The starting design was a helical minibinder of 73 residues, modelled against a polymerase nucleotidyl transferase domain-containing protein from Phaeodactylibacter. All structures and outcomes described here were computed rather than measured, and real binding may differ.

Target sequence: MEHSIFETNRTALQSICEKYRVSKLFAFGSVTTARFDYDKSDLDLMVELEHMPPIQKGEYLMAIWNELEQLFGRKVDLLTDQPIQNPYFRSEVFSTRQLIFDGQRKEVSC

Starting binder sequence: PDPHMIRLERIFEENAGGPIPAYIADLRNLLNDVRDEKRGLPDGEANAERKRTLLFIIFLIELLIDILEEELQ

Co-folded model of the target and the binder:
Amino acid sequence: MEHSIFETNRTALQSICEKYRVSKLFAFGSVTTARFDYDKSDLDLMVELEHMPPIQKGEYLMAIWNELEQLFGRKVDLLTDQPIQNPYFRSEVFSTRQLIFDGQRKEVSC
Amino acid sequence: PDPHMIRLERIFEENAGGPIPAYIADLRNLLNDVRDEKRGLPDGEANAERKRTLLFIIFLIELLIDILEEELQ
Repeated sequence: MEHSIFETNRTALQSICEKYRVSKLFAFGSVTTARFDYDKSDLDLMVELEHMPPIQKGEYLMAIWNELEQLFGRKVDLLTDQPIQNPYFRSEVFSTRQLIFDGQRKEVSC
Repeated sequence: PDPHMIRLERIFEENAGGPIPAYIADLRNLLNDVRDEKRGLPDGEANAERKRTLLFIIFLIELLIDILEEELQ
């Protein structure tokens, strides 16, 4: 996605991900398709954090969620790495997801 | 009170003093049901408050699962 909302906000997105020790951030669902409504669609994101104690992970997930909504100016659905039991949802996530931040390289990918 | 929170409280009470894997299994079933409700709600302002509540509940369930999984280690 060459002119995506992720590239437009690259520096701020990278700062949020580094602050909260994100190991990987993915976009999935409609934002990866032509169906995405830039005025109305919720933003579907999937986050993996570095290993940390559960309480800190919970605090970071809440903070990430809030800061991503502020950054993108829209509602964010934030999915974690807990197993997805629904097979149709699991298939949608894994077949459409695109890496947008990699903590090993400290880079936003678009 | 939110029906998912009532169910969460019941899961806690029913699993008190019981095996940790049973707790985790019940929490994962609830997590799946909450995720399914949220995914079924259309985008837009009419559902924004409900989706926000569901996401808070999801994060809470995931936190509890993580704590219990750490105790199994």

The binder lay against the target through its second and third helices. On helix 2, Arg28, Arg35 and Asp36 formed hydrogen bonds with the target loop from Gln82 to Asn86, and Lys38 paired with target Asp77. On helix 3, Leu55, Phe56 and Phe59 covered a hydrophobic patch formed by target Met62, Trp65 and Leu78, while the far end of the helix rested on target Pro54. Each variant was made from the best design so far, the incumbent, and compared with it.

## Variant 1: F56L + I67A + E69R

F56L + I67A + E69R, all on helix 3, lowered predicted affinity. Binder Leu56 still touched target Met62 and Trp65, and binder Ala67 still reached target Pro54, while binder Arg69 found no steady partner. Elsewhere, binder Phe59 gained contact with target Leu61, and binder Arg52 lost its salt bridge to target Glu69. The smaller side chains may have buried less surface, but no single substitution could be blamed.

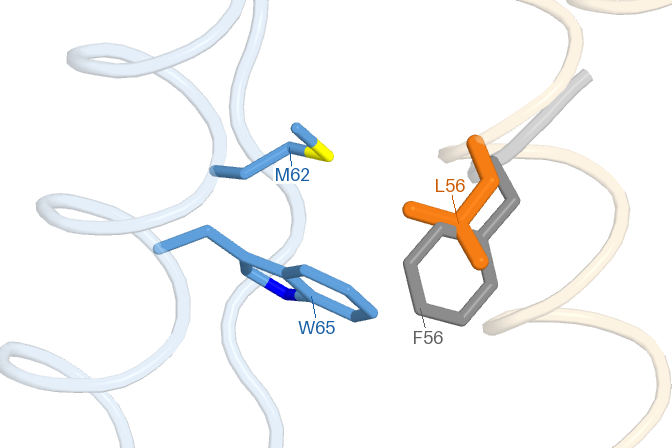
F56L beside target Met62 and Trp65, with the old side chain in gray, the new one in orange and target residues in blue. Here and below, any dashes link polar atoms that lie close in one sampled model; the description keeps to bonds found in a majority of the models.

## Variant 2: R39H + F59W

The modelled interface deteriorated with R39H + F59W. On helix 2, His39 kept the arginine's contact with target Phe89 and added a hydrogen bond to target Glu92. On helix 3, Trp59 met target Met62, Trp65 and Leu78, as phenylalanine had. The bulkier indole may have fitted less comfortably, although the contacts showed no clear defect.

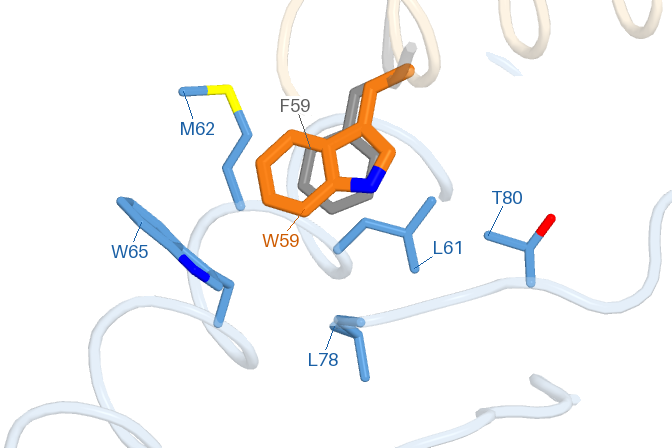
F59W among target Leu61, Met62, Trp65, Leu78 and Thr80.

## Variant 3: F59V + I65V

F59V + I65V left predicted affinity about the same, and the starting design remained the incumbent. Binder Val59 kept target Met62 but exchanged target Trp65 and Leu78 for Gly58 and Leu61. Binder position 65 only grazed target Gln82 with either side chain. Among other shifts, binder Arg35 and Gly44 gained hydrogen bonds while binder Arg52 lost its salt bridge, so gains and losses may have cancelled.

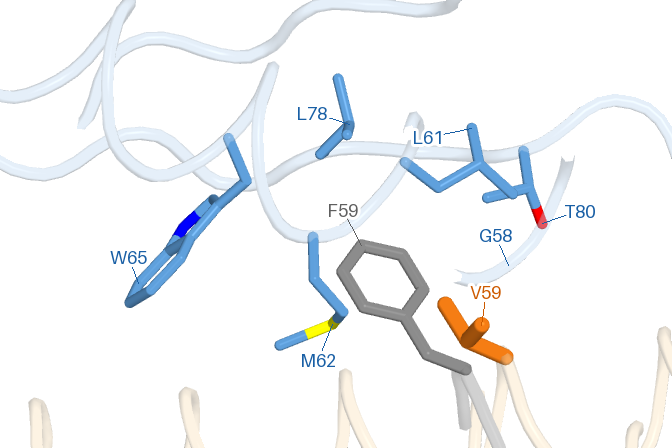
F59V with target Gly58, Leu61, Met62, Trp65 and Leu78.

## Variant 4: R52L

Predicted affinity was far lower with R52L. On helix 3, Arg52 had lain against target Trp65 and formed a salt bridge with target Glu69. With leucine there, the binder could not be placed reliably, leaving no new contacts to interpret. A wholly nonpolar side chain may have been ill suited to a site bordered by the charges of target Glu69 and Lys75.

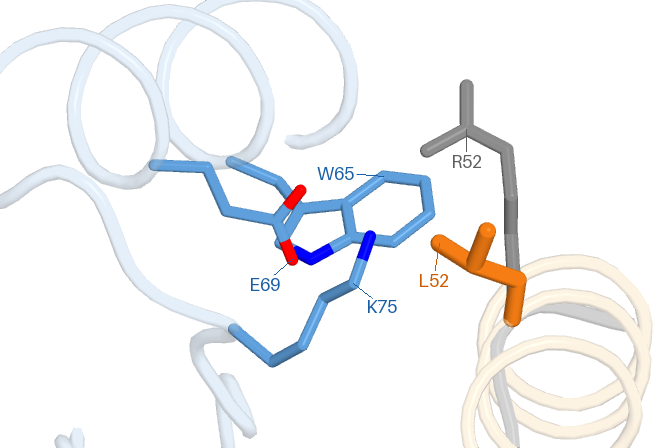
R52L, overlaid on the incumbent's pose, near target Trp65, Glu69 and Lys75.

## Variant 5: E70A

E70A made no appreciable difference to the modelled interface and was not retained. Near the end of helix 3, Glu70 had rested on target Pro54, which alanine scarcely reached. Binder Arg39 gained a salt bridge to target Glu92, while binder Arg28 lost contact with target Pro83. The glutamate's peripheral contact seemed to contribute little.

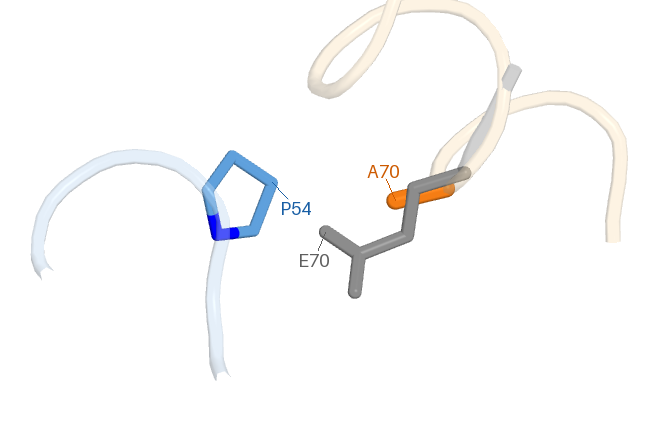
E70A next to target Pro54.

## Variant 6: R28M + D43Y

With R28M + D43Y, the modelled interface deteriorated sharply. On helix 2, Met28 stayed against target Pro83 but lacked the arginine's hydrogen bond to target Gln82. In the binder's loop, Tyr43 removed a negative charge close to target Asp42, yet gave up a hydrogen bond to that residue's backbone and contact with target Ser41. The lost hydrogen bonds plausibly outweighed any relief of repulsion, although their separate costs were unknown.

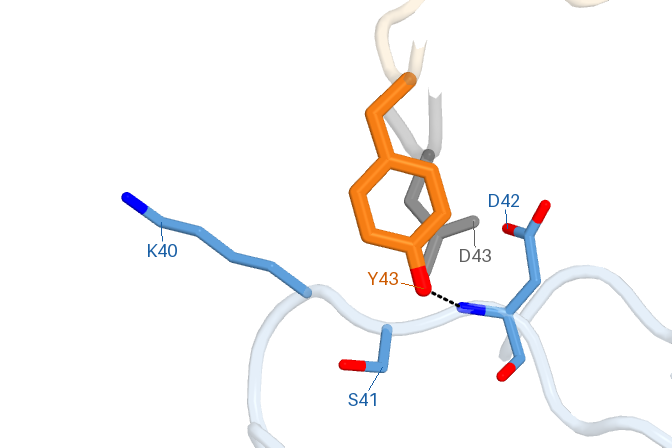
D43Y alongside target Lys40, Ser41 and Asp42.

## Variant 7: D36E

Predicted affinity was essentially unchanged by D36E, and the incumbent stood. On helix 2, Glu36 preserved the hydrogen bond to target Asn86 and also packed against it, while the backbone of binder Arg28 gained a hydrogen bond to target Gln85. The site apparently accepted a carboxylate on either length of side chain.

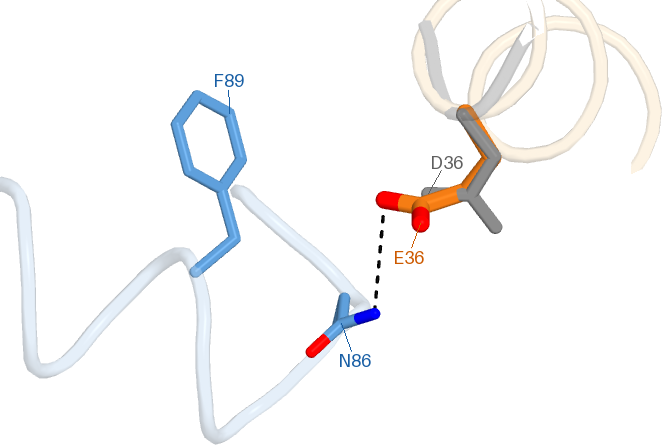
D36E with target Asn86 and Phe89.

## Variant 8: R35E

R35E gave a much lower predicted affinity. From helix 2, Arg35 had donated hydrogen bonds to the backbone of target Gln82 and Pro83, whereas the variant yielded no dependable binding geometry. Glutamate cannot donate to backbone carbonyls, and it probably brought a negative charge near their oxygens while offering little nonpolar surface in compensation.

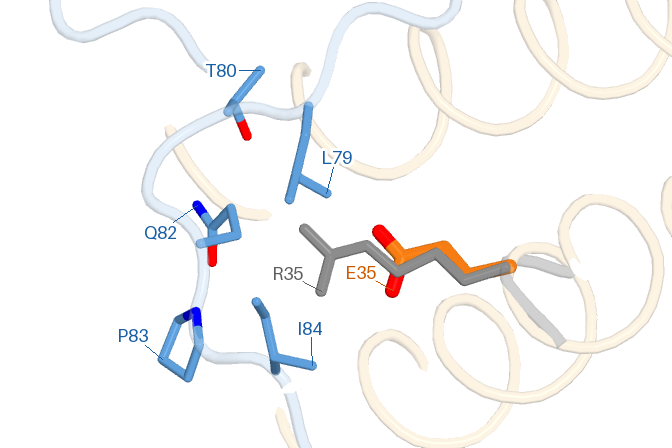
R35E, overlaid on the incumbent's pose, beside target Leu79, Thr80, Gln82, Pro83 and Ile84.

## Variant 9: R52T + L64I

R52T + L64I improved the modelled interface, and this variant became the incumbent. Binder Thr52 stayed against target Trp65 and replaced the salt bridge to target Glu69 with a hydrogen bond to target Lys75. Position 64, also on helix 3, made no steady target contact before or after, though an indirect contribution could not be excluded. The salt bridge was therefore dispensable, and comparison with R52L suggested that a polar group at binder position 52 mattered more than a positive charge.

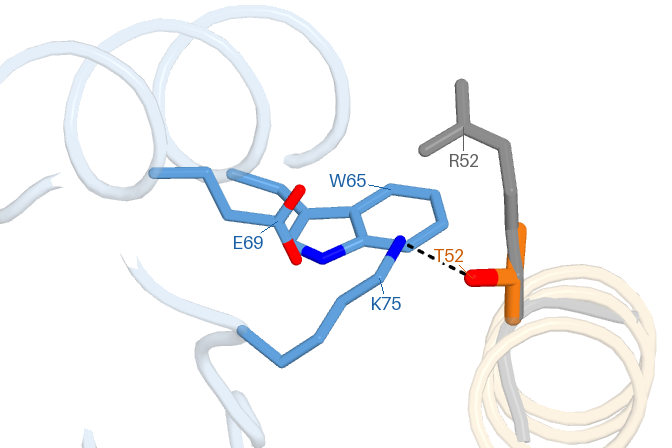
R52T near target Trp65, Glu69 and Lys75.

## Variant 10: N32G + F56I + E71M

Predicted affinity was higher with N32G + F56I + E71M, and all three were carried forward. On helix 2, Asn32 had touched target Gln85 and hydrogen-bonded to the backbone of target Asn86; glycine instead bonded to Gln85 through its own backbone. On helix 3, Ile56 kept target Trp65 but lost target Met62, and binder position 71 remained without a steady partner. Glycine may have let the target loop approach more closely, but the contacts did not reveal which substitution helped.

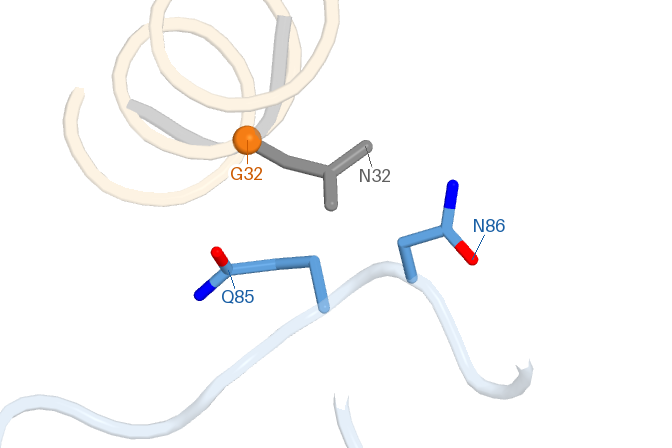
N32G beside target Gln85 and Asn86.

## Variant 11: G32F + F59I

Relative to the new incumbent, G32F + F59I had lower predicted affinity. Binder Phe32 lay against target Gln85 and Asn86 in place of the glycine's backbone hydrogen bond. Binder Ile59, like valine earlier, left target Trp65 and Leu78 for Gly58 and Leu61. Hydrogen bonds from binder Asp36 to target Asn86 and from binder Thr52 to target Lys75 also disappeared. Since a similar shift at binder position 59 had been tolerated in variant 3, crowding by the new phenylalanine was a plausible but unproven cause.

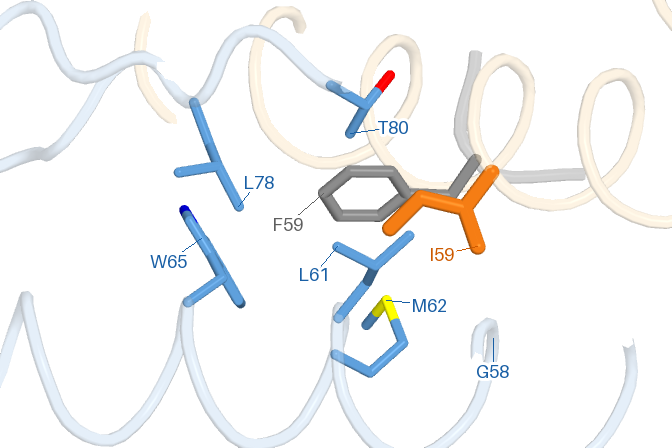
F59I among target Gly58, Leu61, Met62, Trp65 and Leu78.

## Variant 12: A48M

The modelled interface was no better or worse with A48M, which was not kept. On helix 3, alanine and methionine alike only brushed target Lys75, so the longer side chain appeared to find nothing further to bury.

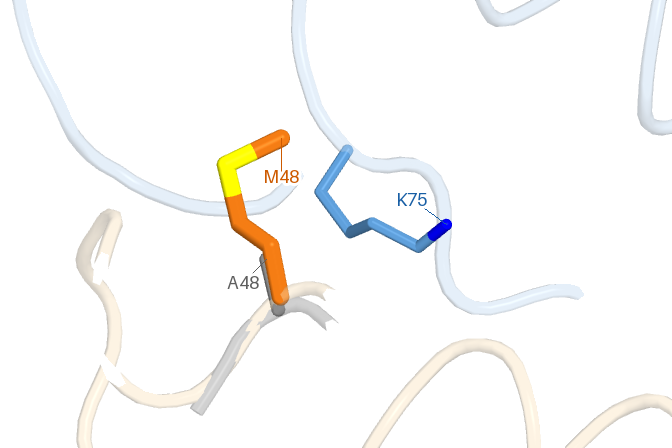
A48M next to target Lys75.

## Variant 13: R39H

On its own, R39H left predicted affinity about level, and arginine was retained. Binder His39 kept contact with target Phe89 and turned the incumbent's salt bridge to target Glu92 into a hydrogen bond, while binder Gly32 lost its bond to target Gln85. This tolerance pointed toward F59W as the liability in variant 2, although the two backgrounds differed.

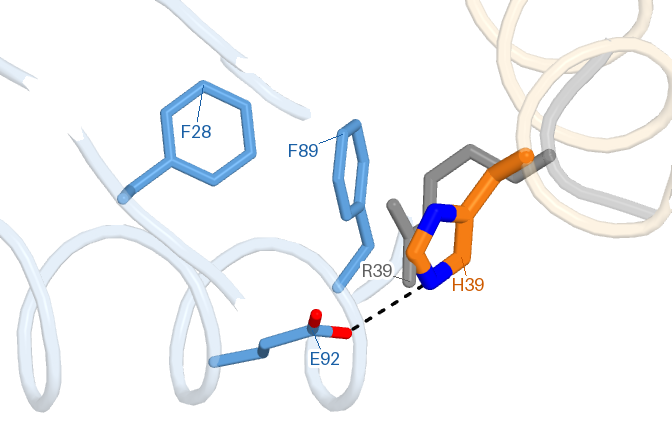
R39H with target Phe28, Phe89 and Glu92.

## Variant 14: R35W + E70W

R35W + E70W roughly matched the incumbent in predicted affinity and did not replace it. Binder Trp35 traded the arginine's hydrogen bonds for packing against target Leu78, Leu79 and Phe89. Binder Trp70 stayed on target Pro54, and binder Gly32 again lost its bond to target Gln85. Unlike glutamate, a large aromatic ring at binder position 35 may have recovered through nonpolar burial what it surrendered in polar contacts.

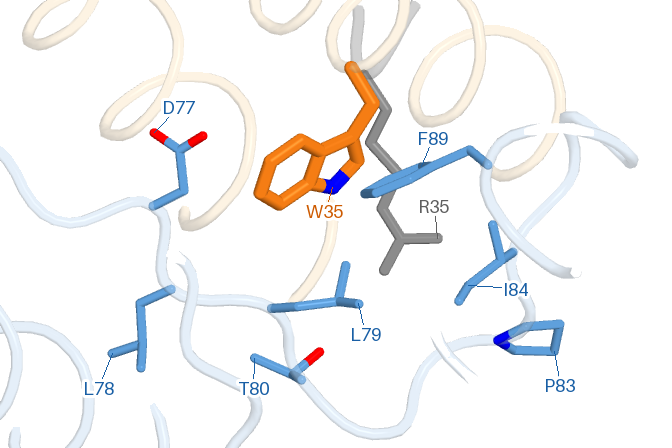
R35W surrounded by target Leu78, Leu79, Pro83 and Phe89.

## Variant 15: D66F + E70L

D66F + E70L caused a large deterioration of the modelled interface. On helix 3, Asp66 had formed a salt bridge with target Lys57 and a hydrogen bond with target Gln82. Phenylalanine touched both, along with target Pro54 and Leu61, but could make neither bond. Binder Leu70 remained on target Pro54, while binder Gly32 and Arg35 lost hydrogen bonds to target Gln85 and Gln82, respectively. Because binder position 70 had tolerated alanine and tryptophan, losing the aspartate was the likelier cause.

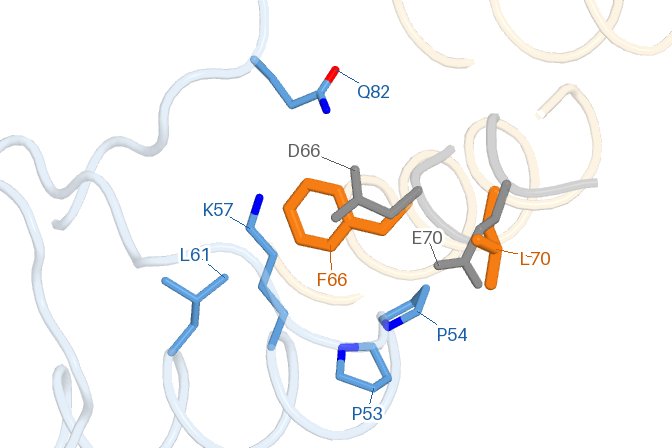
D66F + E70L with target Pro53, Pro54, Lys57, Leu61 and Gln82.

## Variant 16: L55Q

L55Q raised predicted affinity and was retained. On helix 3, Leu55 had packed against target Trp65. Glutamine preserved that contact, reached target Leu78 and formed a hydrogen bond with its backbone. Its methylene groups probably maintained the nonpolar packing while its amide satisfied a backbone group on the target strand, which leucine could not do.

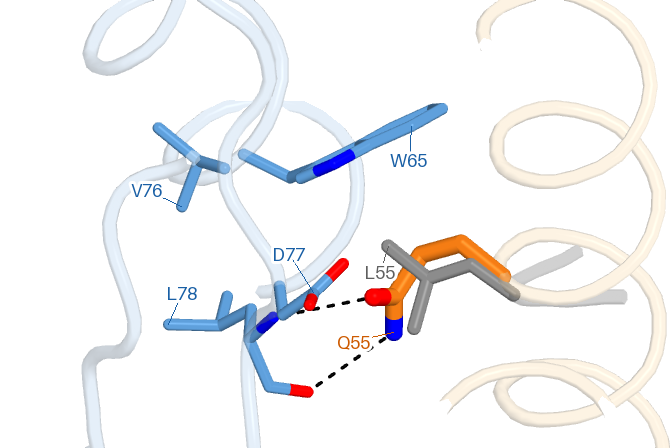
L55Q beside target Trp65, Val76, Asp77 and Leu78.

## The resulting design

Variant 16 was the best design overall, carrying N32G + R52T + L55Q + F56I + L64I + E71M. Its predicted affinity was far higher than that of the starting design, and its interface was modelled with confidence.

Final binder sequence: PDPHMIRLERIFEENAGGPIPAYIADLRNLLGDVRDEKRGLPDGEANAERKTTLQIIIFLIELIIDILEEMLQ

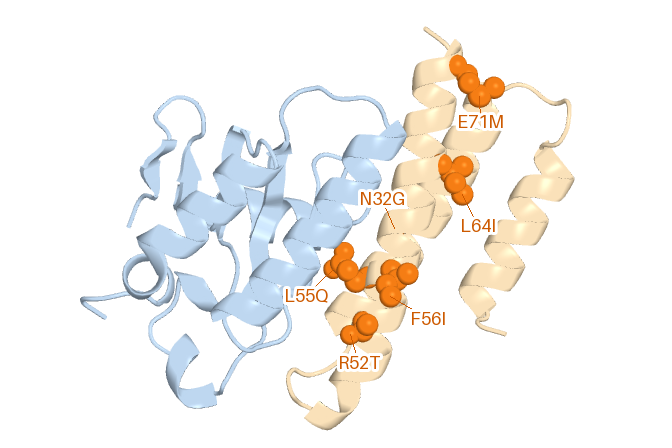
The final complex, with the target in pale blue, the binder in pale orange and side chains that differ from the start as orange spheres.

The predictions favored a binder that covered the target's hydrophobic patch while satisfying the polar groups around it. On helix 3, Ile56 and Phe59 supplied nonpolar packing, and Thr52 and Gln55 combined contact with target Trp65 with hydrogen bonds to target Lys75 and the backbone of target Leu78. Only the glutamine's benefit was shown in isolation. Further along, binder position 66 appeared to need a carboxylate facing target Lys57 and Gln82.

On helix 2, the favored design kept hydrogen-bond donors at positions 28 and 35, glycine at 32 and an acidic residue at 36, all facing the target loop. Binder Lys38 and Lys51 paired with target Asp77 and Asp42, but were never varied. Binder positions 39, 48 and 70 tolerated change without gain, as did 35 when given tryptophan alongside E70W.

The predictions most clearly disfavored glutamate at binder position 35 and leucine at 52. Combined substitutions also argued, less directly, against bulk at 32, tryptophan at 59, and hydrophobic or aromatic replacements for the hydrogen-bonding residues at 28, 43 and 66.